Side-chain replacements in a minibinder against Alba

The target is the DNA/RNA-binding protein Alba from Nitrososphaerota.

Target sequence: MILELNLSQKHLQSKETKSSKSPEERDVIFVGTKPIMTYVSATLTQLSTRPTVTIKARGKRITQAVDVSQMIVKRMDSVGYVISDVRISSDSLTSQDGKQRNVSTMEIDISKE

Starting binder sequence: SKELRRAFEQTVADYELFVRPYGDIQASLDAAIAAEGPDSPRTKHLRHILNVIAEFIPDLAAKANRLYELILNN

Structure prediction before any mutation:
């Protein structure tokens, strides 16, 4: 089996429930194409009201998710914030061209220990 | 150059991304102190978050000032 390690810039669609906008989604920061400081600021803001915040990314954006988490934890390690969990997976998504592609996904939890 | 001006504008935008939540969280900290005292777990938590946000602000301001000086001396 040949694994695709470099995914296209094409838009990916999830098969998750489309009608759900639960409060739990406010604890997850999805890393997209915005400047990295947008995600750093959003994560810190959420940590002011939430005990744990999850940074989620797919494909090549995984590097940026790691960068965001490290910028926060390096500045907060003296006050007890840690990477409390890391989850990785491979999701099967249908690209806009109709082909199925596997995409790497990462979730990084930040919390005070 | 256009690259230098773009970097300056982005740095100012980044600075503003931290200044706004700093103000909001400061207000929450003041309320927590009034309700629970200066040493409650919630008060300590909010103070820690504020301290981290406060570390980003001077670094971004200094970077913006350095970029502005480079623009002027160009």
């Amino acid at each position: 089996m040949i694994l695709e390690l470099n995914l296209s810039q094409k838009h990916l669609q999830s098969k998750e429930t489309k009608s759900s906008k639960s409060p739990e989604e406010r604890d997850v920061i999805f890393v997209g194409t915005k400047p990295i400081m947008t995600y750093v600021s959003a994560t810190l803001t959420q940590l002011s009201t939430r005990p744990t915040v999850t940074i989620k990314a797919r494909g090549k954006r995984i590097t940026q998710a790691v960068d965001v988490s490290q910028m926060i934890v390096k500045r907060m390690d003296s006050v007890g914030y840690v990477i409390s969990d890391v989850r990785i997976s491979s999701d099967s998504l249908t690209s806009q061209d109709g082909k199925q592609r596997n995409v790497s996904t990462m979730e990084i939890d930040i919390s005070k220990e | 150059s256009k690259e230098l001006r773009r970097a300056f504008e982005q740095t100012v935008a980044d600075y503003e991304l931290f200044v706004r939540p700093y103000g909001d969280i400061q207000a929450s900290l003041d309320a927590a102190i009034a309700a629970e005292g200066p040493d409650s777990p919630r008060t300590k938590h909010l103070r820690h978050i504020l301290n981290v946000i406060a570390e980003f602000i001077p670094d971004l301001a200094a970077k913006a000032n350095r970029l502005y000086e480079l623009i002027l001396n160009n």

All structures and effects described here are computed, and none has been confirmed by experiment.

Predicted affinity after replacing binder Phe56 with Val stands far below that of the starting design, which remains the running best. Phe56, in the binder's second helix, rests against Met37, Val40, Leu44 and Arg75 of the target. The variant cannot be placed reliably on the target, possibly because valine is too short to span this largely nonpolar patch.

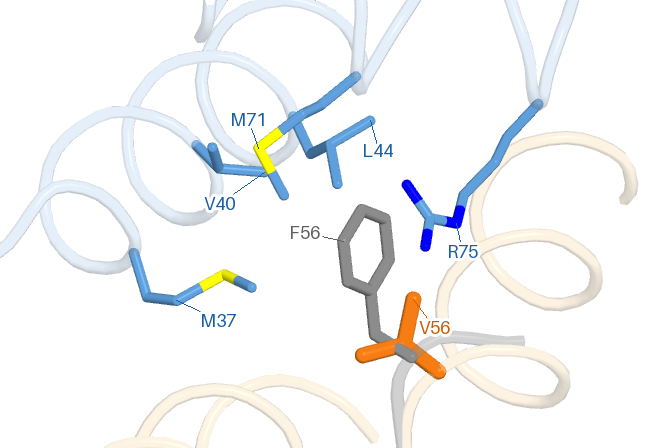
Phe56 to Val, laid onto the earlier pose, with the old side chain gray, the new one orange, and target Met37, Val40, Leu44, Met71 and Arg75 blue. Here and below, any dashes link polar atoms that lie close in one sampled model; only those that persist from model to model count as bonds in the text.

Asp59 to Ile is predicted to leave the binder sticking about as tightly as before, and is not kept. Either side chain at this second-helix position only grazes target Arg75. Binder Glu55 gains a salt bridge to that arginine and binder Ile49 reaches target Met76, but these additions bring no clear benefit.

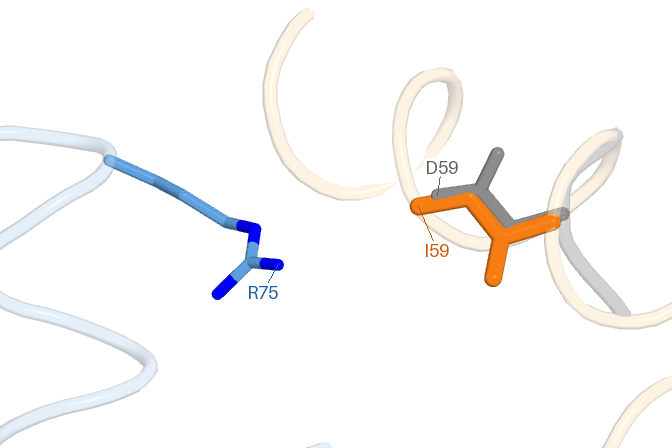
Asp59 to Ile beside target Arg75, in the variant's pose.

Leu17 to Phe, in the binder's first helix, is strongly affinity-reducing in the prediction and is discarded. Leu17 lies against target Met37 and Thr38 and makes a hydrogen bond involving backbone with target Ser41. The variant has no dependable binding arrangement, which suggests that a rigid aromatic ring fits poorly so close to the target helix.

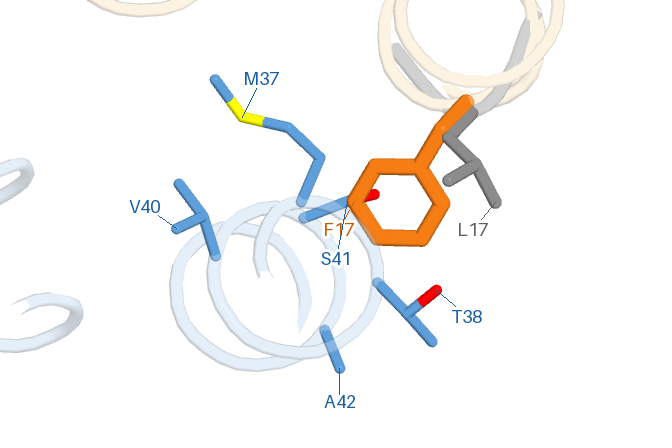
Leu17 to Phe, laid onto the earlier pose, near target Met37, Thr38, Val40, Ser41 and Ala42.

Relative to the running best, the Phe18 to Leu variant is expected to bind far worse, so Phe18 stays. From the first helix, its ring covers target Met37, Val40 and Ser41. Leucine retains Met37 and Ser41 but misses Val40. Nonpolar character alone appears insufficient here, and the reach and shape of the ring probably matter.

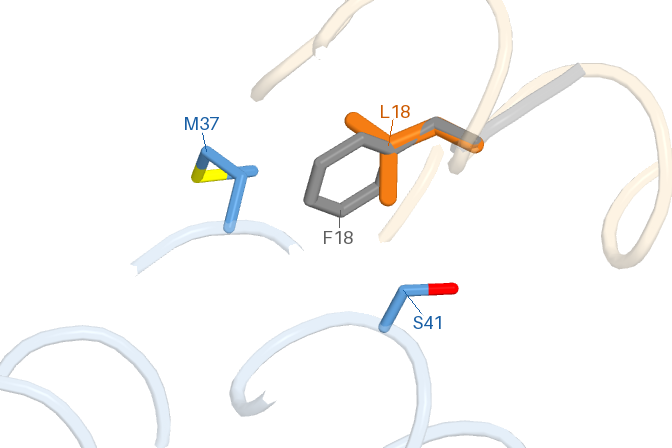
Phe18 to Leu with target Met37 and Ser41, in the variant's pose.

Computed affinity after Phe56 to Asp falls far below that of the running best, and the replacement is dropped. No credible complex emerges. Aspartate could in principle pair with target Arg75, but it removes the ring and brings a charge toward target Met37, Val40 and Leu44, where shedding its bound water is likely to be costly.

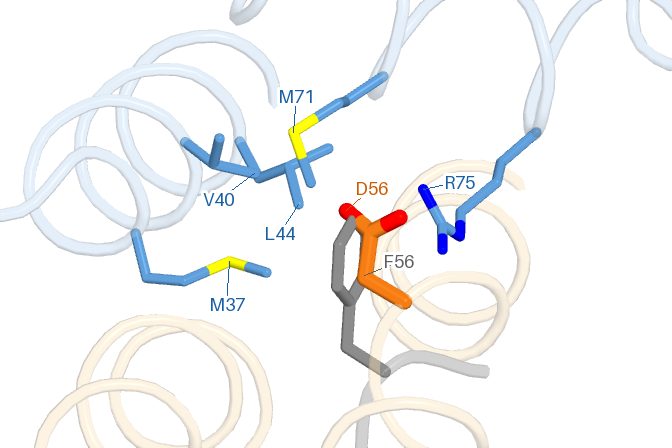
Phe56 to Asp, laid onto the earlier pose, among target Met37, Val40, Leu44, Met71 and Arg75.

Leu46 to Ser makes the binder stick much less tightly in the model and is set aside. Leu46, in the second helix, rests on target Ser48, whereas serine keeps no consistent contact with the target. The penalty is large for so modest a contact, so the nonpolar bulk of leucine may also support the binder's own fold.

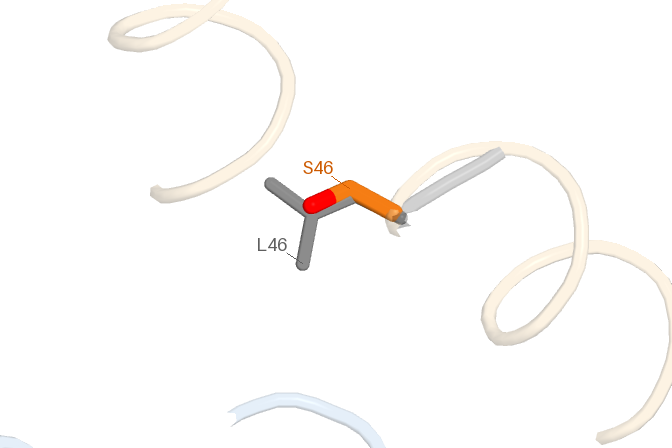
Leu46 to Ser in the variant's pose, with no target residue near enough to draw.

The prediction for Asp14 to Phe is strongly affinity-reducing, and the running best is unchanged. Asp14 sits in the first helix against target Met37. Although phenylalanine often pairs well with methionine, this variant finds no reliable placement. The site may lack room for a ring, but the contacts do not establish the cause.

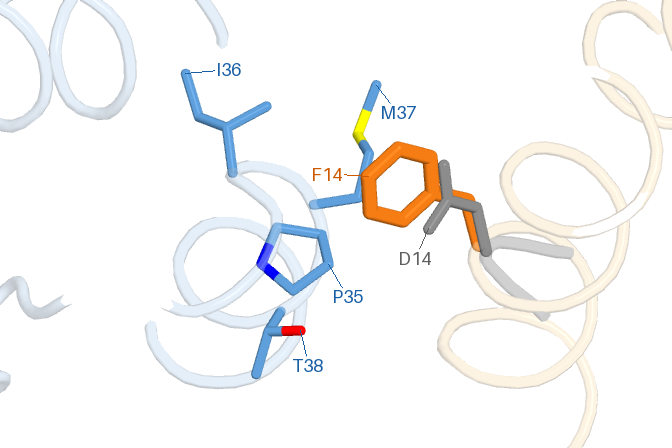
Asp14 to Phe, laid onto the earlier pose, near target Pro35, Ile36, Met37 and Thr38.

Ile49 to Ser is expected to bind far worse than the running best and is not adopted. Ile49 projects from the second helix onto target Leu47, Ser48 and Tyr81. Serine holds none of these steadily, and the binder takes up a different position. The nonpolar bulk of isoleucine therefore seems to help locate this helix.

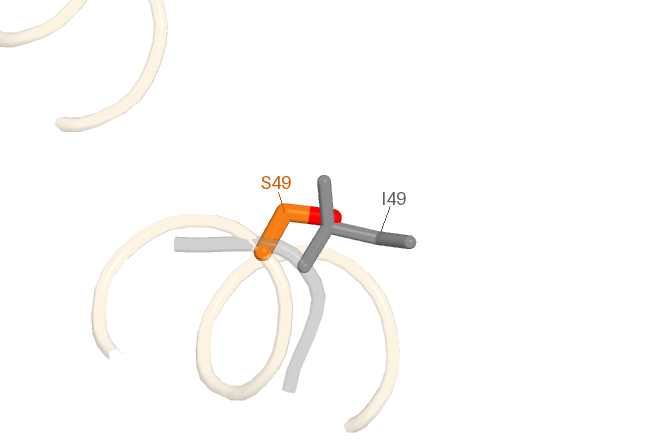
Ile49 to Ser in the variant's pose, with no target residue within drawing range.

Modelled affinity after Phe56 to Trp stands far below that of the running best, so phenylalanine is retained. Tryptophan preserves aromatic character, yet the variant has no convincing bound arrangement. With smaller, charged and larger side chains all faring badly, the site formed by target Met37, Val40, Leu44 and Arg75 appears closely matched to a phenyl ring.

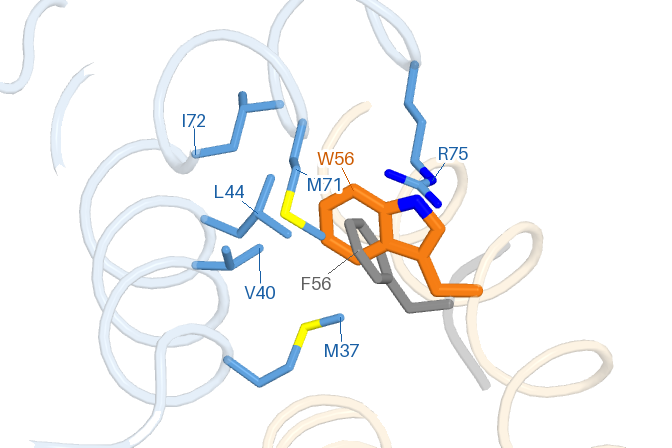
Phe56 to Trp, laid onto the earlier pose, among target Met37, Val40, Leu44, Met71, Ile72 and Arg75.

Ile53 to Pro is predicted to make the binder stick less tightly and is dropped. Isoleucine meets target Leu44, whereas proline has no lasting target contact and the binder docks differently. Proline also lacks the backbone amide hydrogen that a helix relies on, so distortion of the second helix may add to the loss.

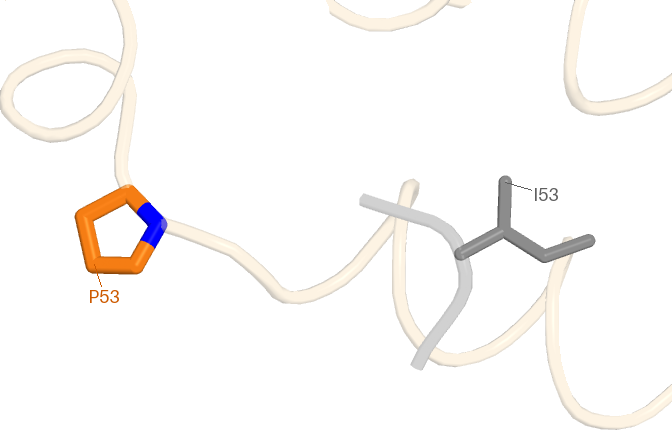
Ile53 to Pro in the variant's pose, with no target residue close enough to show.

Ile49 to Thr is computed to be affinity-reducing, though less severely than serine, and Ile49 stays. Threonine still touches target Ser48 and hydrogen-bonds to target Tyr81, but loses target Leu47. As the binder shifts, its His48 gains contacts with target Val79 and Gly80, its Val52 reaches Tyr81, and its His45 loses a hydrogen bond to Tyr81. The order of isoleucine, threonine and serine suggests that nonpolar bulk is worth more here than a hydroxyl group.

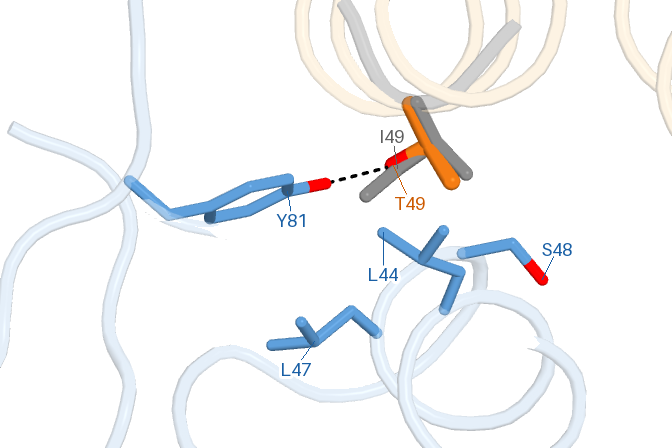
Ile49 to Thr with target Leu44, Leu47, Ser48 and Tyr81, in the variant's pose.

Relative to the running best, Gln10 to Ile is expected to bind worse and is not carried forward. Gln10, in the first helix, lies against Pro35 in a target loop. Isoleucine makes no persistent target contact, perhaps because its shorter, branched side chain cannot reach as far.

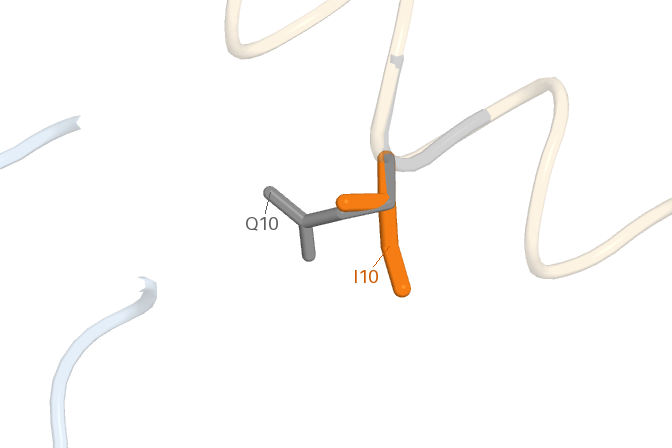
Gln10 to Ile in the variant's pose, with no target residue near enough to draw.

Predicted affinity after Leu46 to Met stands about level with that of the running best, which keeps its leucine. Methionine only brushes target Ser48, while binder Ile49 gains target Met76. Set beside the serine result, this suggests that a sizeable nonpolar side chain matters more at position 46 than close contact with Ser48.

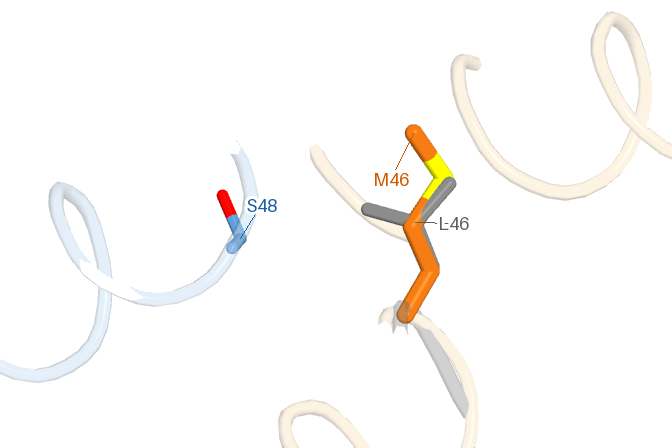
Leu46 to Met beside target Ser48, in the variant's pose.

Pro21 to Glu makes the binder stick much less tightly in the prediction and is discarded. Pro21, in the first helix, makes only glancing contact with target Ser41 and Thr45. The variant cannot be positioned with any certainty, possibly because it presses a charged group against an uncharged stretch of the target helix.

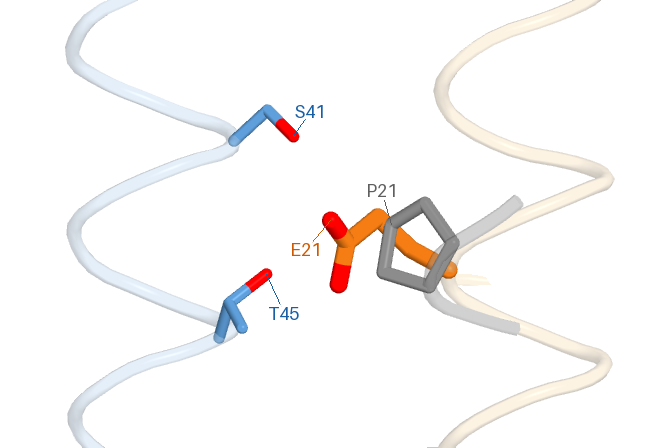
Pro21 to Glu, laid onto the earlier pose, near target Ser41 and Thr45.

His48 to Met is predicted to be affinity-enhancing, and this variant becomes the running best. In the second helix, His48 touches target Val79 and hydrogen-bonds to target Lys112. Methionine gives up that bond but lies against target Met76, Val79 and Tyr81, a largely nonpolar cluster that plausibly suits its flexible chain. A salt bridge between binder Glu55 and target Arg75 also appears, although it brought no clear gain in the Asp59 variant.

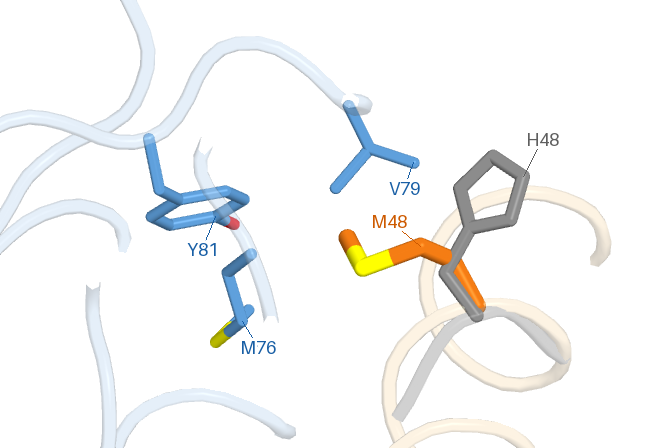
His48 to Met with target Met76, Val79 and Tyr81, in the variant's pose.

Against the new running best, Val52 to Tyr is expected to bind far worse and is rejected. Val52 sits in the second helix, where in the starting design it meets target Leu44, Arg75 and Met76. The variant yields no trustworthy complex, most likely because tyrosine is too large for a space that valine already fills.

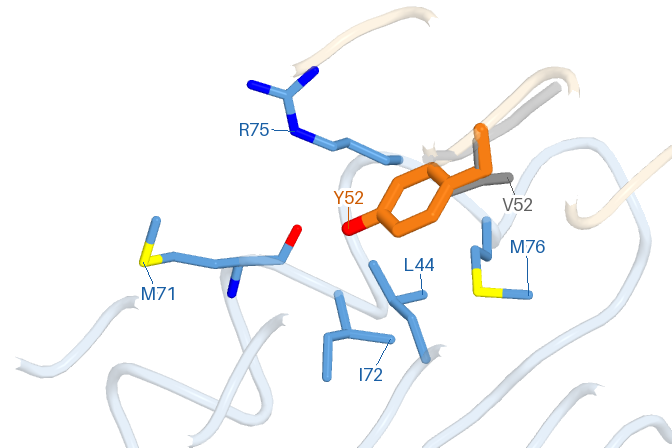
Val52 to Tyr, laid onto the earlier pose, among target Leu44, Met71, Ile72, Arg75 and Met76.

Computed affinity after Phe18 to His stands far below that of the running best, and Phe18 is again retained. Histidine offers a smaller, more polar ring to target Met37, Val40 and Ser41, and no reliable binding arrangement results. Together with the leucine variant, this points to a need for both the size and the nonpolar face of phenylalanine.

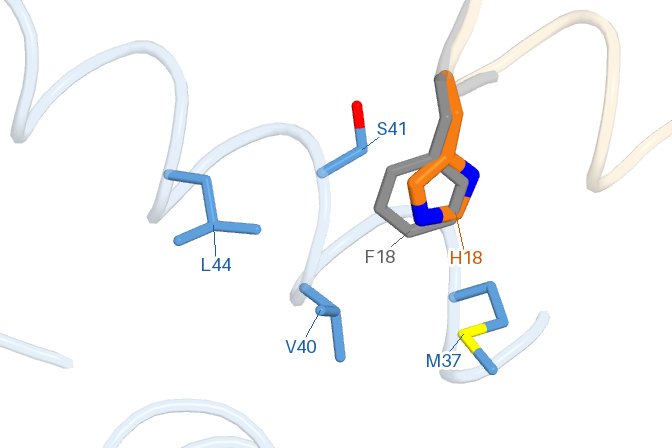
Phe18 to His, laid onto the earlier pose, near target Met37, Val40, Ser41 and Leu44.

Asp24 to Arg is predicted to make the binder stick more tightly, and it joins Met48 in the running best. Asp24, in the first helix, has no regular target contact. Arginine just reaches target Thr45, while binder His45 loses its hydrogen bond to target Tyr81. These contacts do not explain the gain, although the longer reach or reversed charge may contribute.

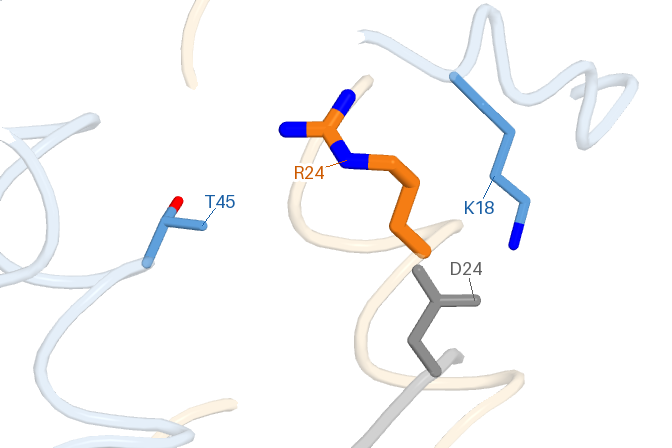
Asp24 to Arg with target Lys18 and Thr45.

Pro21 to Leu is affinity-enhancing in the prediction and is carried forward. Where proline only skims target Ser41 and Thr45, leucine settles against Ser41 and Leu44. The binder shifts so that its Phe18 also reaches Leu44 and its Arg24 hydrogen-bonds to Thr45. Binder Leu17 now rests on Ser41, giving up its hydrogen bond there and its contacts with target Met37 and Thr38. Since glutamate fares badly at position 21, the gain probably reflects added nonpolar contact more than the removal of proline alone.

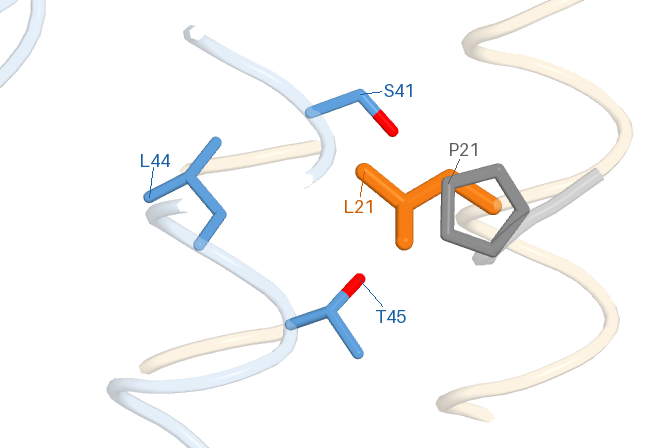
Pro21 to Leu with target Ser41, Leu44 and Thr45, in the variant's pose.

The best design overall combines His48 to Met, Asp24 to Arg and Pro21 to Leu. Its interface is modelled with confidence, and it is predicted to bind far better than the starting design.

Final binder sequence: SKELRRAFEQTVADYELFVRLYGRIQASLDAAIAAEGPDSPRTKHLRMILNVIAEFIPDLAAKANRLYELILNN

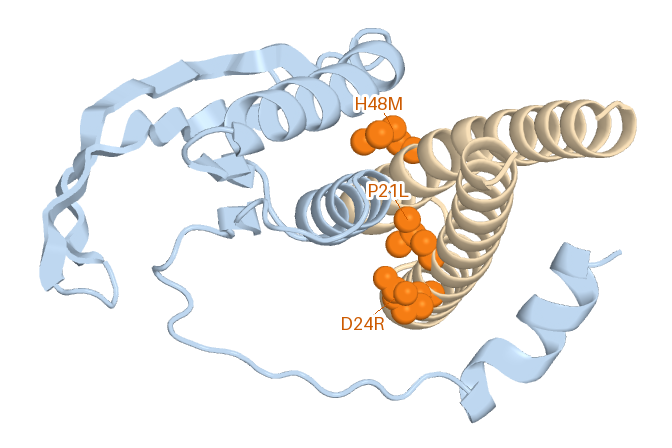
The final complex, with the target pale blue, the binder pale orange and the side chains that differ from the start as orange spheres.

The predictions favor a binder whose two helices present closely fitted nonpolar side chains to this target. Phenylalanines at binder positions 18 and 56 cover target Met37, Val40 and Leu44, and Leu21 extends that coverage over Ser41 and Leu44. Binder Met48 suits the cluster of target Met76, Val79 and Tyr81, with a compact Val52 against Met76 and Ile49 against Leu47 and Ser48. Position 46 accepts leucine or methionine, and Gln10, Asp14, Leu17 and Ile53 are each preferred to the one alternative tried. Among polar contacts, the final design pairs its Arg24 with target Thr45, its His45 with the backbone of target Leu47, and its Asp59 with target Arg75, although isoleucine at 59 was tolerated in the starting design.

The predictions disfavor aromatic rings at binder positions 14, 17 and 52, every tested substitute for the two phenylalanines, small polar side chains at 46 and 49, glutamate at 21 and proline at 53. Added nonpolar surface appears to help only where its size and shape match the space the target offers.